# Nanobody edits against a Pectobacterium Rap1a domain protein

This site on the Rap1a immunity protein domain-containing protein from Pectobacterium mixes acidic, aromatic and aliphatic side chains with exposed backbone. A binder has to cover the nonpolar surface while compensating any polar groups it takes out of water.

Target sequence: MKRLLLVGMLGLSFDTLATETVGNFSDGNDLNQWIKASKKIDQGIESNSDYLIHSRLVGYTTAIFDVGSNANLVCAQISNGVAVEQIVDIVGNYVEKHPEERSKSASRIAMDALIQAFPCKEK

Starting nanobody: DVQLVESGGGLVQAGGSLRLSCAASGFRVGLSEMYWGRQAPGKGREWVSGIRFGRRGTAYASSVKGRFTISRDNAKNTLYLQMNNLKPEDTALYYCAKLEYLVGGQEIYWGQGTQVTVSS

The two are predicted to dock like this:
Amino acid sequence: MKRLLLVGMLGLSFDTLATETVGNFSDGNDLNQWIKASKKIDQGIESNSDYLIHSRLVGYTTAIFDVGSNANLVCAQISNGVAVEQIVDIVGNYVEKHPEERSKSASRIAMDALIQAFPCKEK
Amino acid sequence: DVQLVESGGGLVQAGGSLRLSCAASGFRVGLSEMYWGRQAPGKGREWVSGIRFGRRGTAYASSVKGRFTISRDNAKNTLYLQMNNLKPEDTALYYCAKLEYLVGGQEIYWGQGTQVTVSS
């Protein structure tokens, strides 16, 4: 893929000189594949690699949850007893319901799903 | 609603075998960290065996290692404990447990147990 850098602006304003596409390691198609591994485990038709893939899904989604929680974007109160399995299911269900979004980054999809599920109220 | 129902206990002679089952509902056994524990009369609870997701995530107390095997059937949502070469000191109430990971902490949910009695 070509790197595209746009060079422009007069008067020493170089803030608009470049447009960069931010890269990501994973997208919604990767999330969807990881969810399929979890489903194989549930059905009892899994391989050993499916457990590794499921662990990747758990680690990924809980990390995004932590970032969203620390940034006050995701508000899941401790007293509500929210389980890791629920966090994973929220993201997985969102990915399944939104196939049109699967080309987007996995972190954006996961964050959007978690914000929708655990909105923070304004004080 | 997490529920754990143990079965398969009974009276067995020393050297014998039993297979315990733990029927689970309200969660997915294949994606969970689960344990077997036991409690002999007048004693505290003792951890016996644990399983995490995947086949290589099993662990055993030294007193049962090599004699007991923990396993699960994910399609049936059921946990098992195969107990071989049973000894009188294995006599106890056996129960399964689920480790639940919650935001902010961990909890353990226990079943009601099934009695195992090993006669000499």

All structures and effects on binding come from computational prediction, and none is measured. Residues are numbered sequentially along each chain, without an antibody numbering scheme. Each design is made from, and compared with, the best so far, called the working design.

## CDR3 and the acidic patch

The first design carries E100S/V103I in CDR3. Binder E100 rests on target A83, while V103 lies against target F65 and V82 and shares a backbone hydrogen bond with V82. The pair scores about level with the start, which remains the working design. I103 keeps those contacts and reaches target I78, but S100 has no steady partner. Target E85 trades its salt bridge with binder R28 for one with K98, and binder R72 gains a hydrogen bond to target Y51. Gains and losses may cancel.

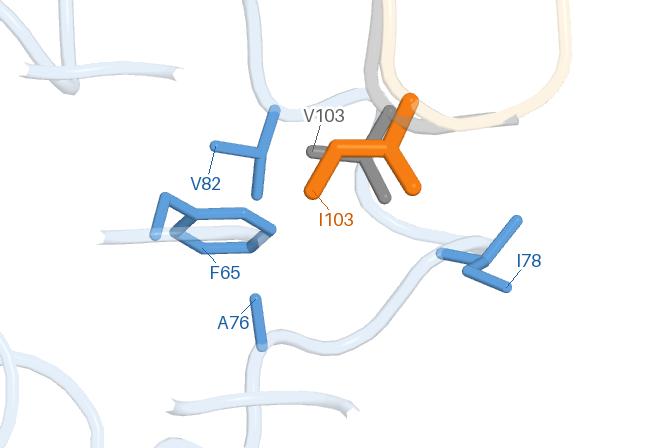
V103I beside target F65, I78 and V82, with the old side chain gray, the new one orange and target residues blue. These views use one predicted model apiece and draw its polar contacts as dashes; the text follows the consensus of the predictions, so the two can differ.

R28Y/K98E changes two basic residues. R28, in CDR1, forms salt bridges with the acidic patch of target D42, E85 and D89, whereas K98 has no steady contact. This design scores far below the start, and the model cannot place it reliably. Removing positive charge and adding a carboxylate near an acidic surface is a likely cause, though the edits are not separated.

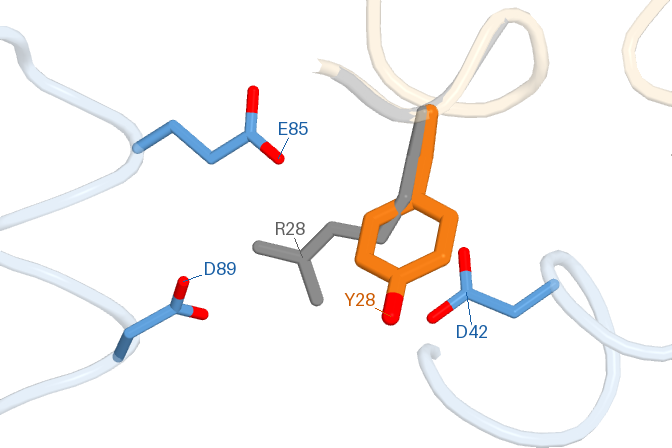
R28Y, overlaid on the earlier pose, with target D42, E85 and D89.

Y101R replaces a CDR3 tyrosine that lies against target V84 and hydrogen-bonds to it, backbone to backbone. It scores above the start and becomes the working design. Arginine preserves both interactions, and binder F53 now meets target S55. The local contacts do not explain the gain, although extra positive charge may suit the acidic surroundings.

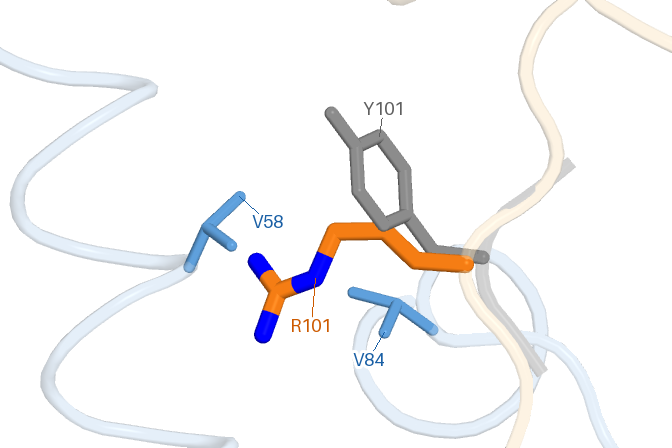
Y101R with target V58 and V84.

R28K/R56L alters the arginine at the acidic patch and a CDR2 arginine that only grazes target N48. The result is on a par with the working design and is not kept. K28 bridges to target D42 alone, and L56 finds no lasting contact. Target E85 pairs with binder K98 and S32 instead, though the like-charged binder E100 is also close. Lysine seems adequate when neighbors help cover the patch.

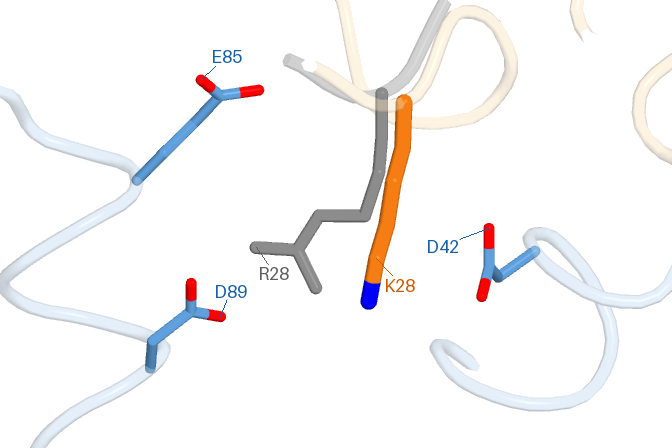
R28K with target D42, E85 and D89.

## The target loop from G81 to A83

In R55E/L102D, acids replace CDR2 R55, which hydrogen-bonds to target N48, and CDR3 L102, which covers target G81 and A83. The design scores far below the working design. E55 merely brushes target Y51, while D102 sits against target G81 and V82 and hydrogen-bonds to the V82 backbone. Lost packing on A83 and added negative charge could each outweigh that new bond.

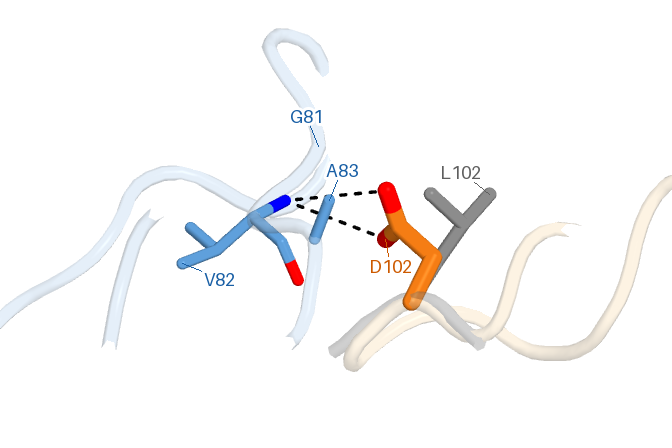
L102D with target G81, V82 and A83.

R28Y/L102N edits both the arginine that bridges the acidic patch and the leucine on the target loop. It falls far below the working design, with no dependable pose from which to read contacts. Losing the charge at 28, the nonpolar side chain at 102, or both may be responsible.

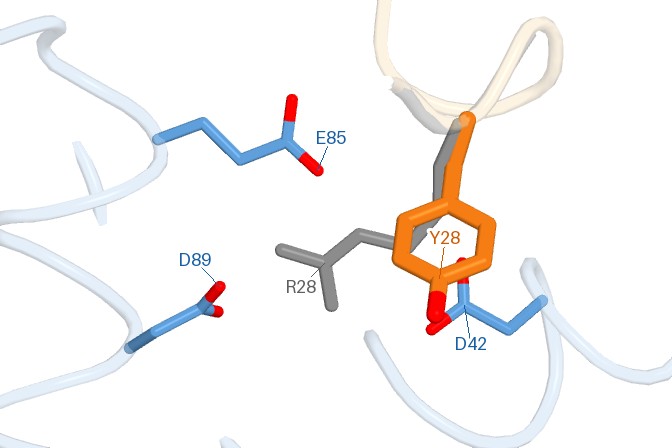
R28Y, placed on the earlier pose, near target D42, E85 and D89.

R101M/L102T changes adjacent CDR3 residues, the first lying on target V84 and the second on G81 and A83. The pair scores far below the working design. M101 holds the backbone hydrogen bond to V84 but loses the packing, and T102 touches G81 and V82 without covering A83. Poorer side-chain fit or the lost charge could account for the drop.

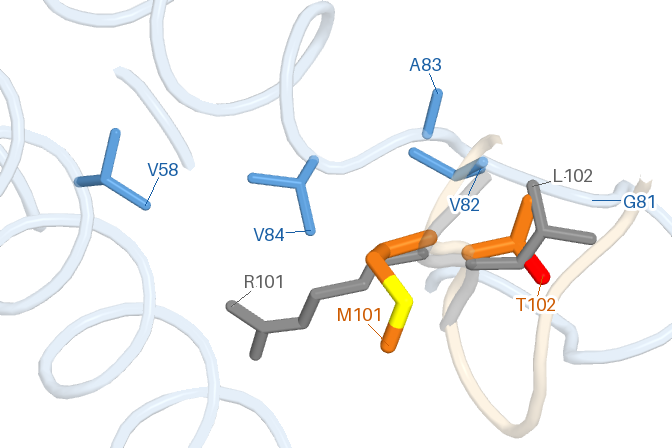
R101M/L102T with target V58 and G81 through V84.

## CDR1 and CDR2 on the target helices

L31H/F53P replaces a CDR1 leucine lying against target I41 and H54, and a CDR2 phenylalanine against target Y51 and S55. This design scores above the working design, and both edits are carried forward. H31 retains the leucine's packing and adds hydrogen bonds to target D42 and the S38 backbone. P53 keeps only Y51, and binder N74 settles against target I41. A ring that both packs and hydrogen-bonds plausibly helps at 31, but the proline may also contribute.

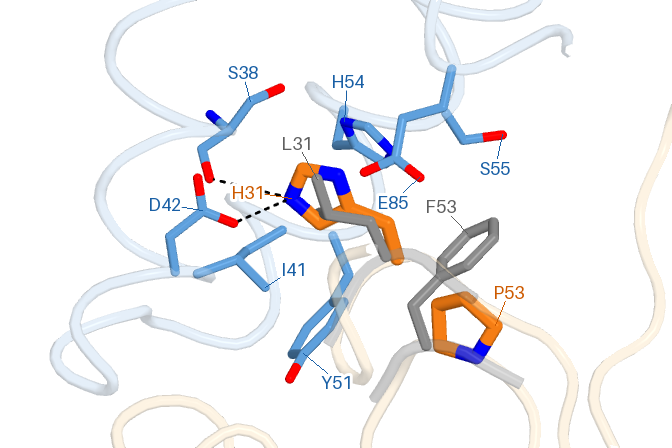
L31H/F53P with target S38, I41, D42, Y51, H54 and S55.

H31Y/R55S changes that histidine, seated among target S38, I41, D42 and H54, along with the arginine resting on target N48. Scoring above the working design, it takes that design's place. Y31 keeps the bond to the S38 backbone, gives up the one to D42, and spreads across target S38, I41, D42, H54 and E85. Binder S55 hardly reaches N48, and N74 no longer packs against I41. The larger ring probably fills the space between the helices better.

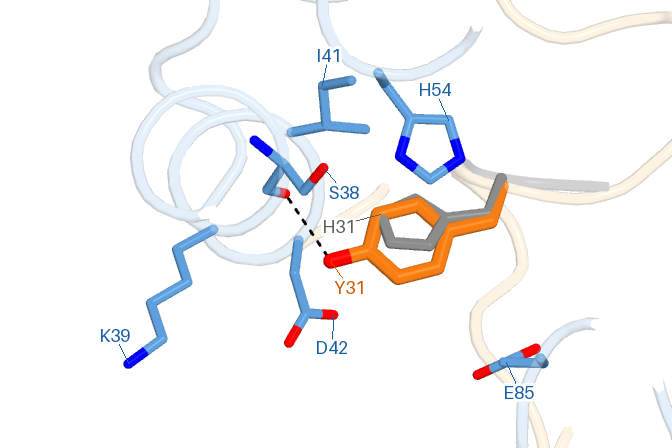
H31Y with target S38, I41, D42, H54 and E85.

S32H enlarges a CDR1 serine that only skims target E85. It scores below the working design. H32 does hydrogen-bond to E85, and binder Y31 gains a bond to target D42, but framework N74 exchanges its hydrogen bond to the target I41 backbone for packing. The added bulk may shift the binder enough to cost more than the new bonds return.

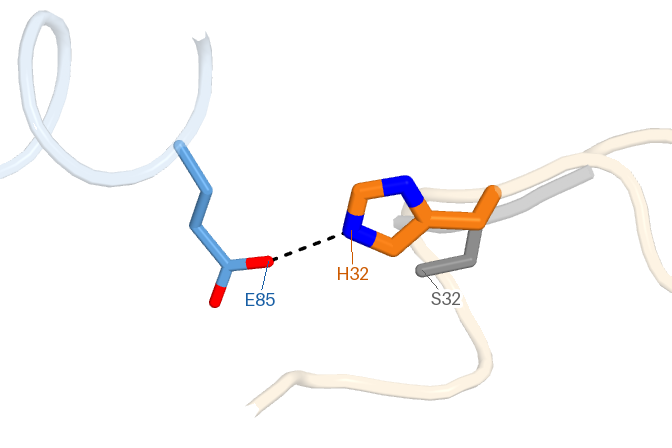
S32H with target E85.

S55R restores arginine where the binder's serine makes marginal contact with target N48. The design scores about the same as the working design, so serine stays. R55 lies against N48 and hydrogen-bonds to it and to the target E46 backbone, perhaps gaining only enough to pay for ordering a flexible side chain. This reversal also points to H31Y as the source of the gain in H31Y/R55S.

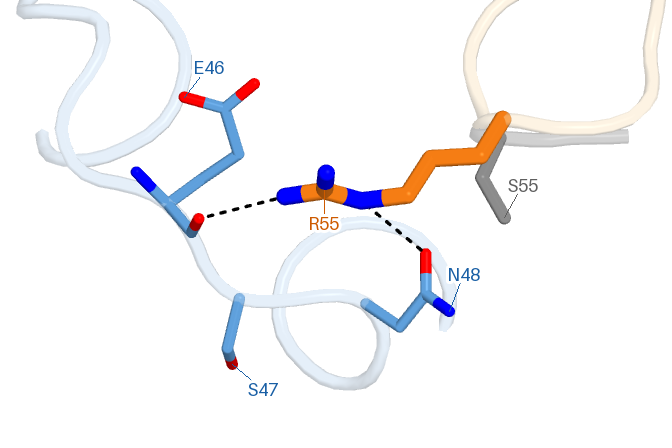
S55R with target E46, S47 and N48.

## Around target A83 and E85

F27E/L102P alters a CDR1 phenylalanine at the edge of contact with target E85, and the leucine over target G81 and A83. It comes in far below the working design and yields no trustworthy pose. Proline could distort the CDR3 backbone where it pairs with the target, while glutamate could unsettle CDR1 or repel E85.

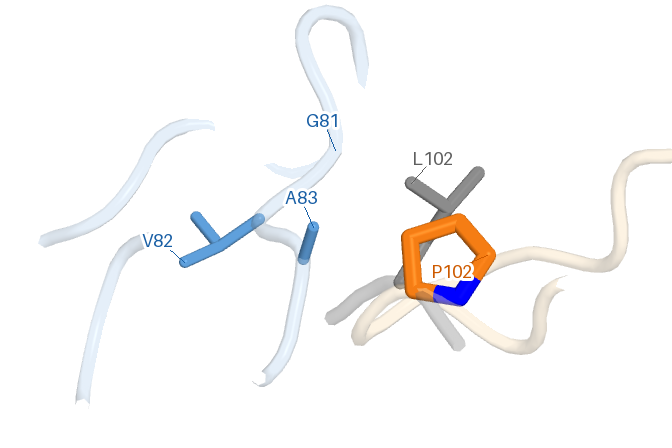
L102P with target G81, V82 and A83.

E100I/L102I puts isoleucine at two binder positions that touch target A83, with L102 also covering G81. The result scores far below the working design. I102 still contacts target G81, V82 and A83, but I100 scarcely meets A83 or E85. Binder R28 loses its hold on target E85, which pairs with K98, and R28 and Y31 gain hydrogen bonds to target D42. A similar exchange at E85 is tolerated in E100S/V103I, so the contacts leave the size of the drop unexplained. Branching close to the backbone may fit poorly here.

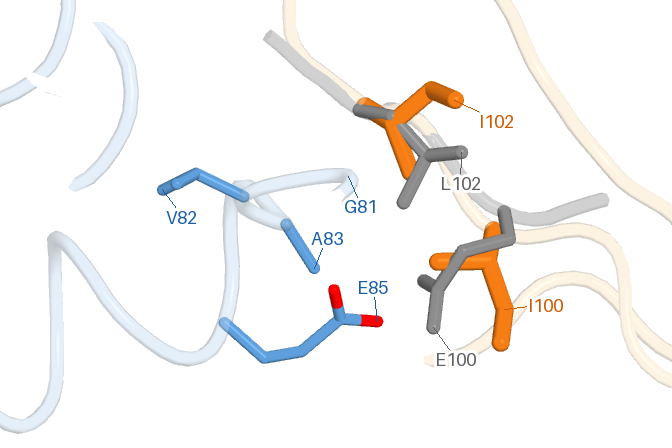
E100I/L102I with target G81, V82, A83 and E85.

## CDR1 beside target I41 and D42

R28E reverses the charge of the residue that bridges target D42, E85 and D89 and also bonds to E85 through its backbone. On its own, this edit scores far below the working design. The model finds no convincing placement, most likely because the acidic patch now repels the side chain facing it.

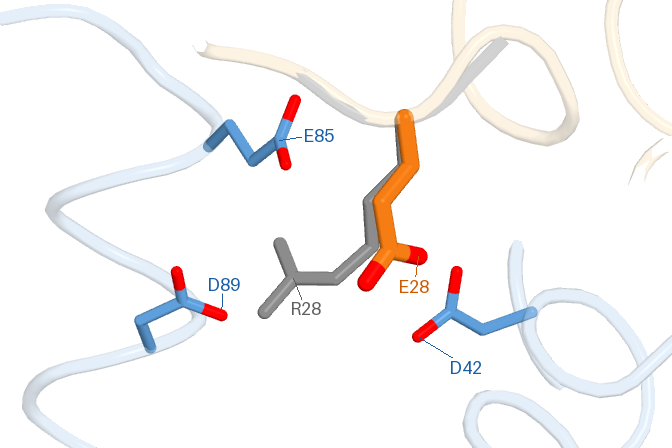
R28E, superimposed on the earlier pose, with target D42, E85 and D89.

R28N/G30F puts a neutral amide in place of the same bridging arginine, and a ring in place of a glycine that lightly touches target I41 and Y51. The design lands far below the working design, and its pose is too uncertain to interpret. That fits the other losses of positive charge at 28, although crowding by F30 may contribute.

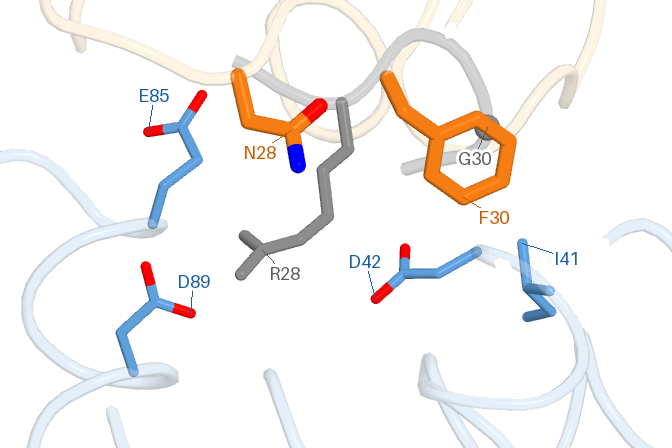
R28N/G30F with target I41, D42, E85 and D89.

G30W/R101D replaces that glycine near target I41 and Y51, together with the arginine on target V84. It scores below the working design. W30 covers target S38, I41, D42 and H54 and hydrogen-bonds to D42, but binder Y31 loses its contacts with S38, and R28 stops packing against D42. D101 keeps the V84 interactions. The tryptophan may compete for surface already occupied, and the charge reversal at 101 may carry its own cost.

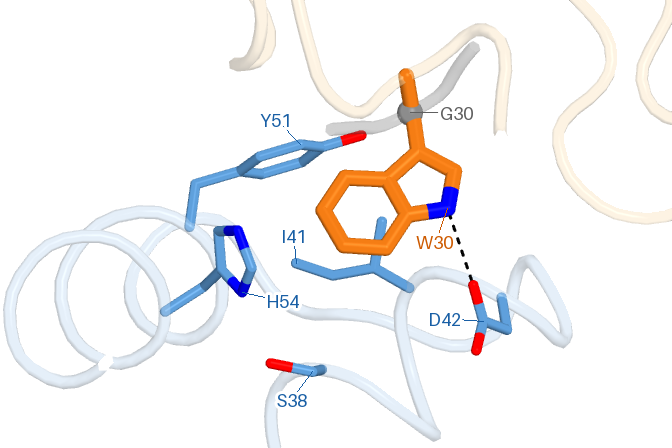
G30W with target S38, I41, D42, Y51 and H54.

## The whole interface

The best design is L31Y/F53P/R55S/Y101R relative to the start. It scores far above the start, and its interface is predicted with confidence.

Final nanobody: DVQLVESGGGLVQAGGSLRLSCAASGFRVGYSEMYWGRQAPGKGREWVSGIRPGSRGTAYASSVKGRFTISRDNAKNTLYLQMNNLKPEDTALYYCAKLERLVGGQEIYWGQGTQVTVSS

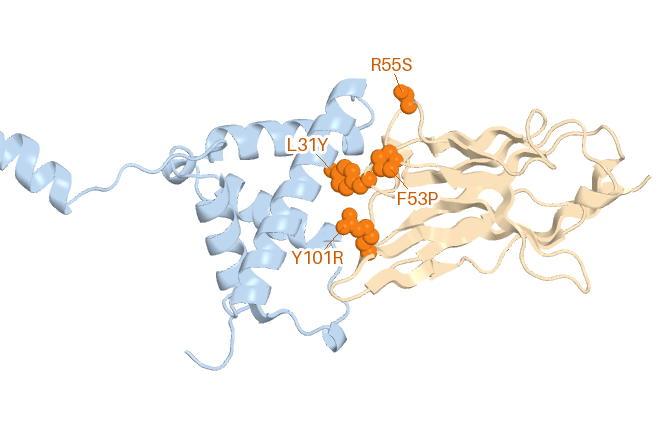
The final complex, with the target pale blue, the binder pale orange and side chains that differ from the start as orange spheres.

The predictions favor a positive side chain at binder position 28, facing target D42, E85 and D89. Arginine spans the patch, and lysine appears tolerable. At 31 they favor a ring that can also hydrogen-bond, with tyrosine the best of those tried. Binder P53, R72 and N74 meet target Y51, with N74 also bonding to E46 and the I41 backbone, while binder position 55 accepts serine or arginine.

In CDR3, the favored arrangement pairs the backbone of 101 and 103 with target V84 and V82. It has arginine at 101, leucine at 102, and valine or possibly isoleucine at 103. Every design that replaces L102 scores far below its parent, though each also carries a second edit. For predicted binding, the changes to avoid are replacing that leucine, losing the positive charge at 28, adding acidic residues along the interface, and putting bulk at 30 or 32 beside Y31.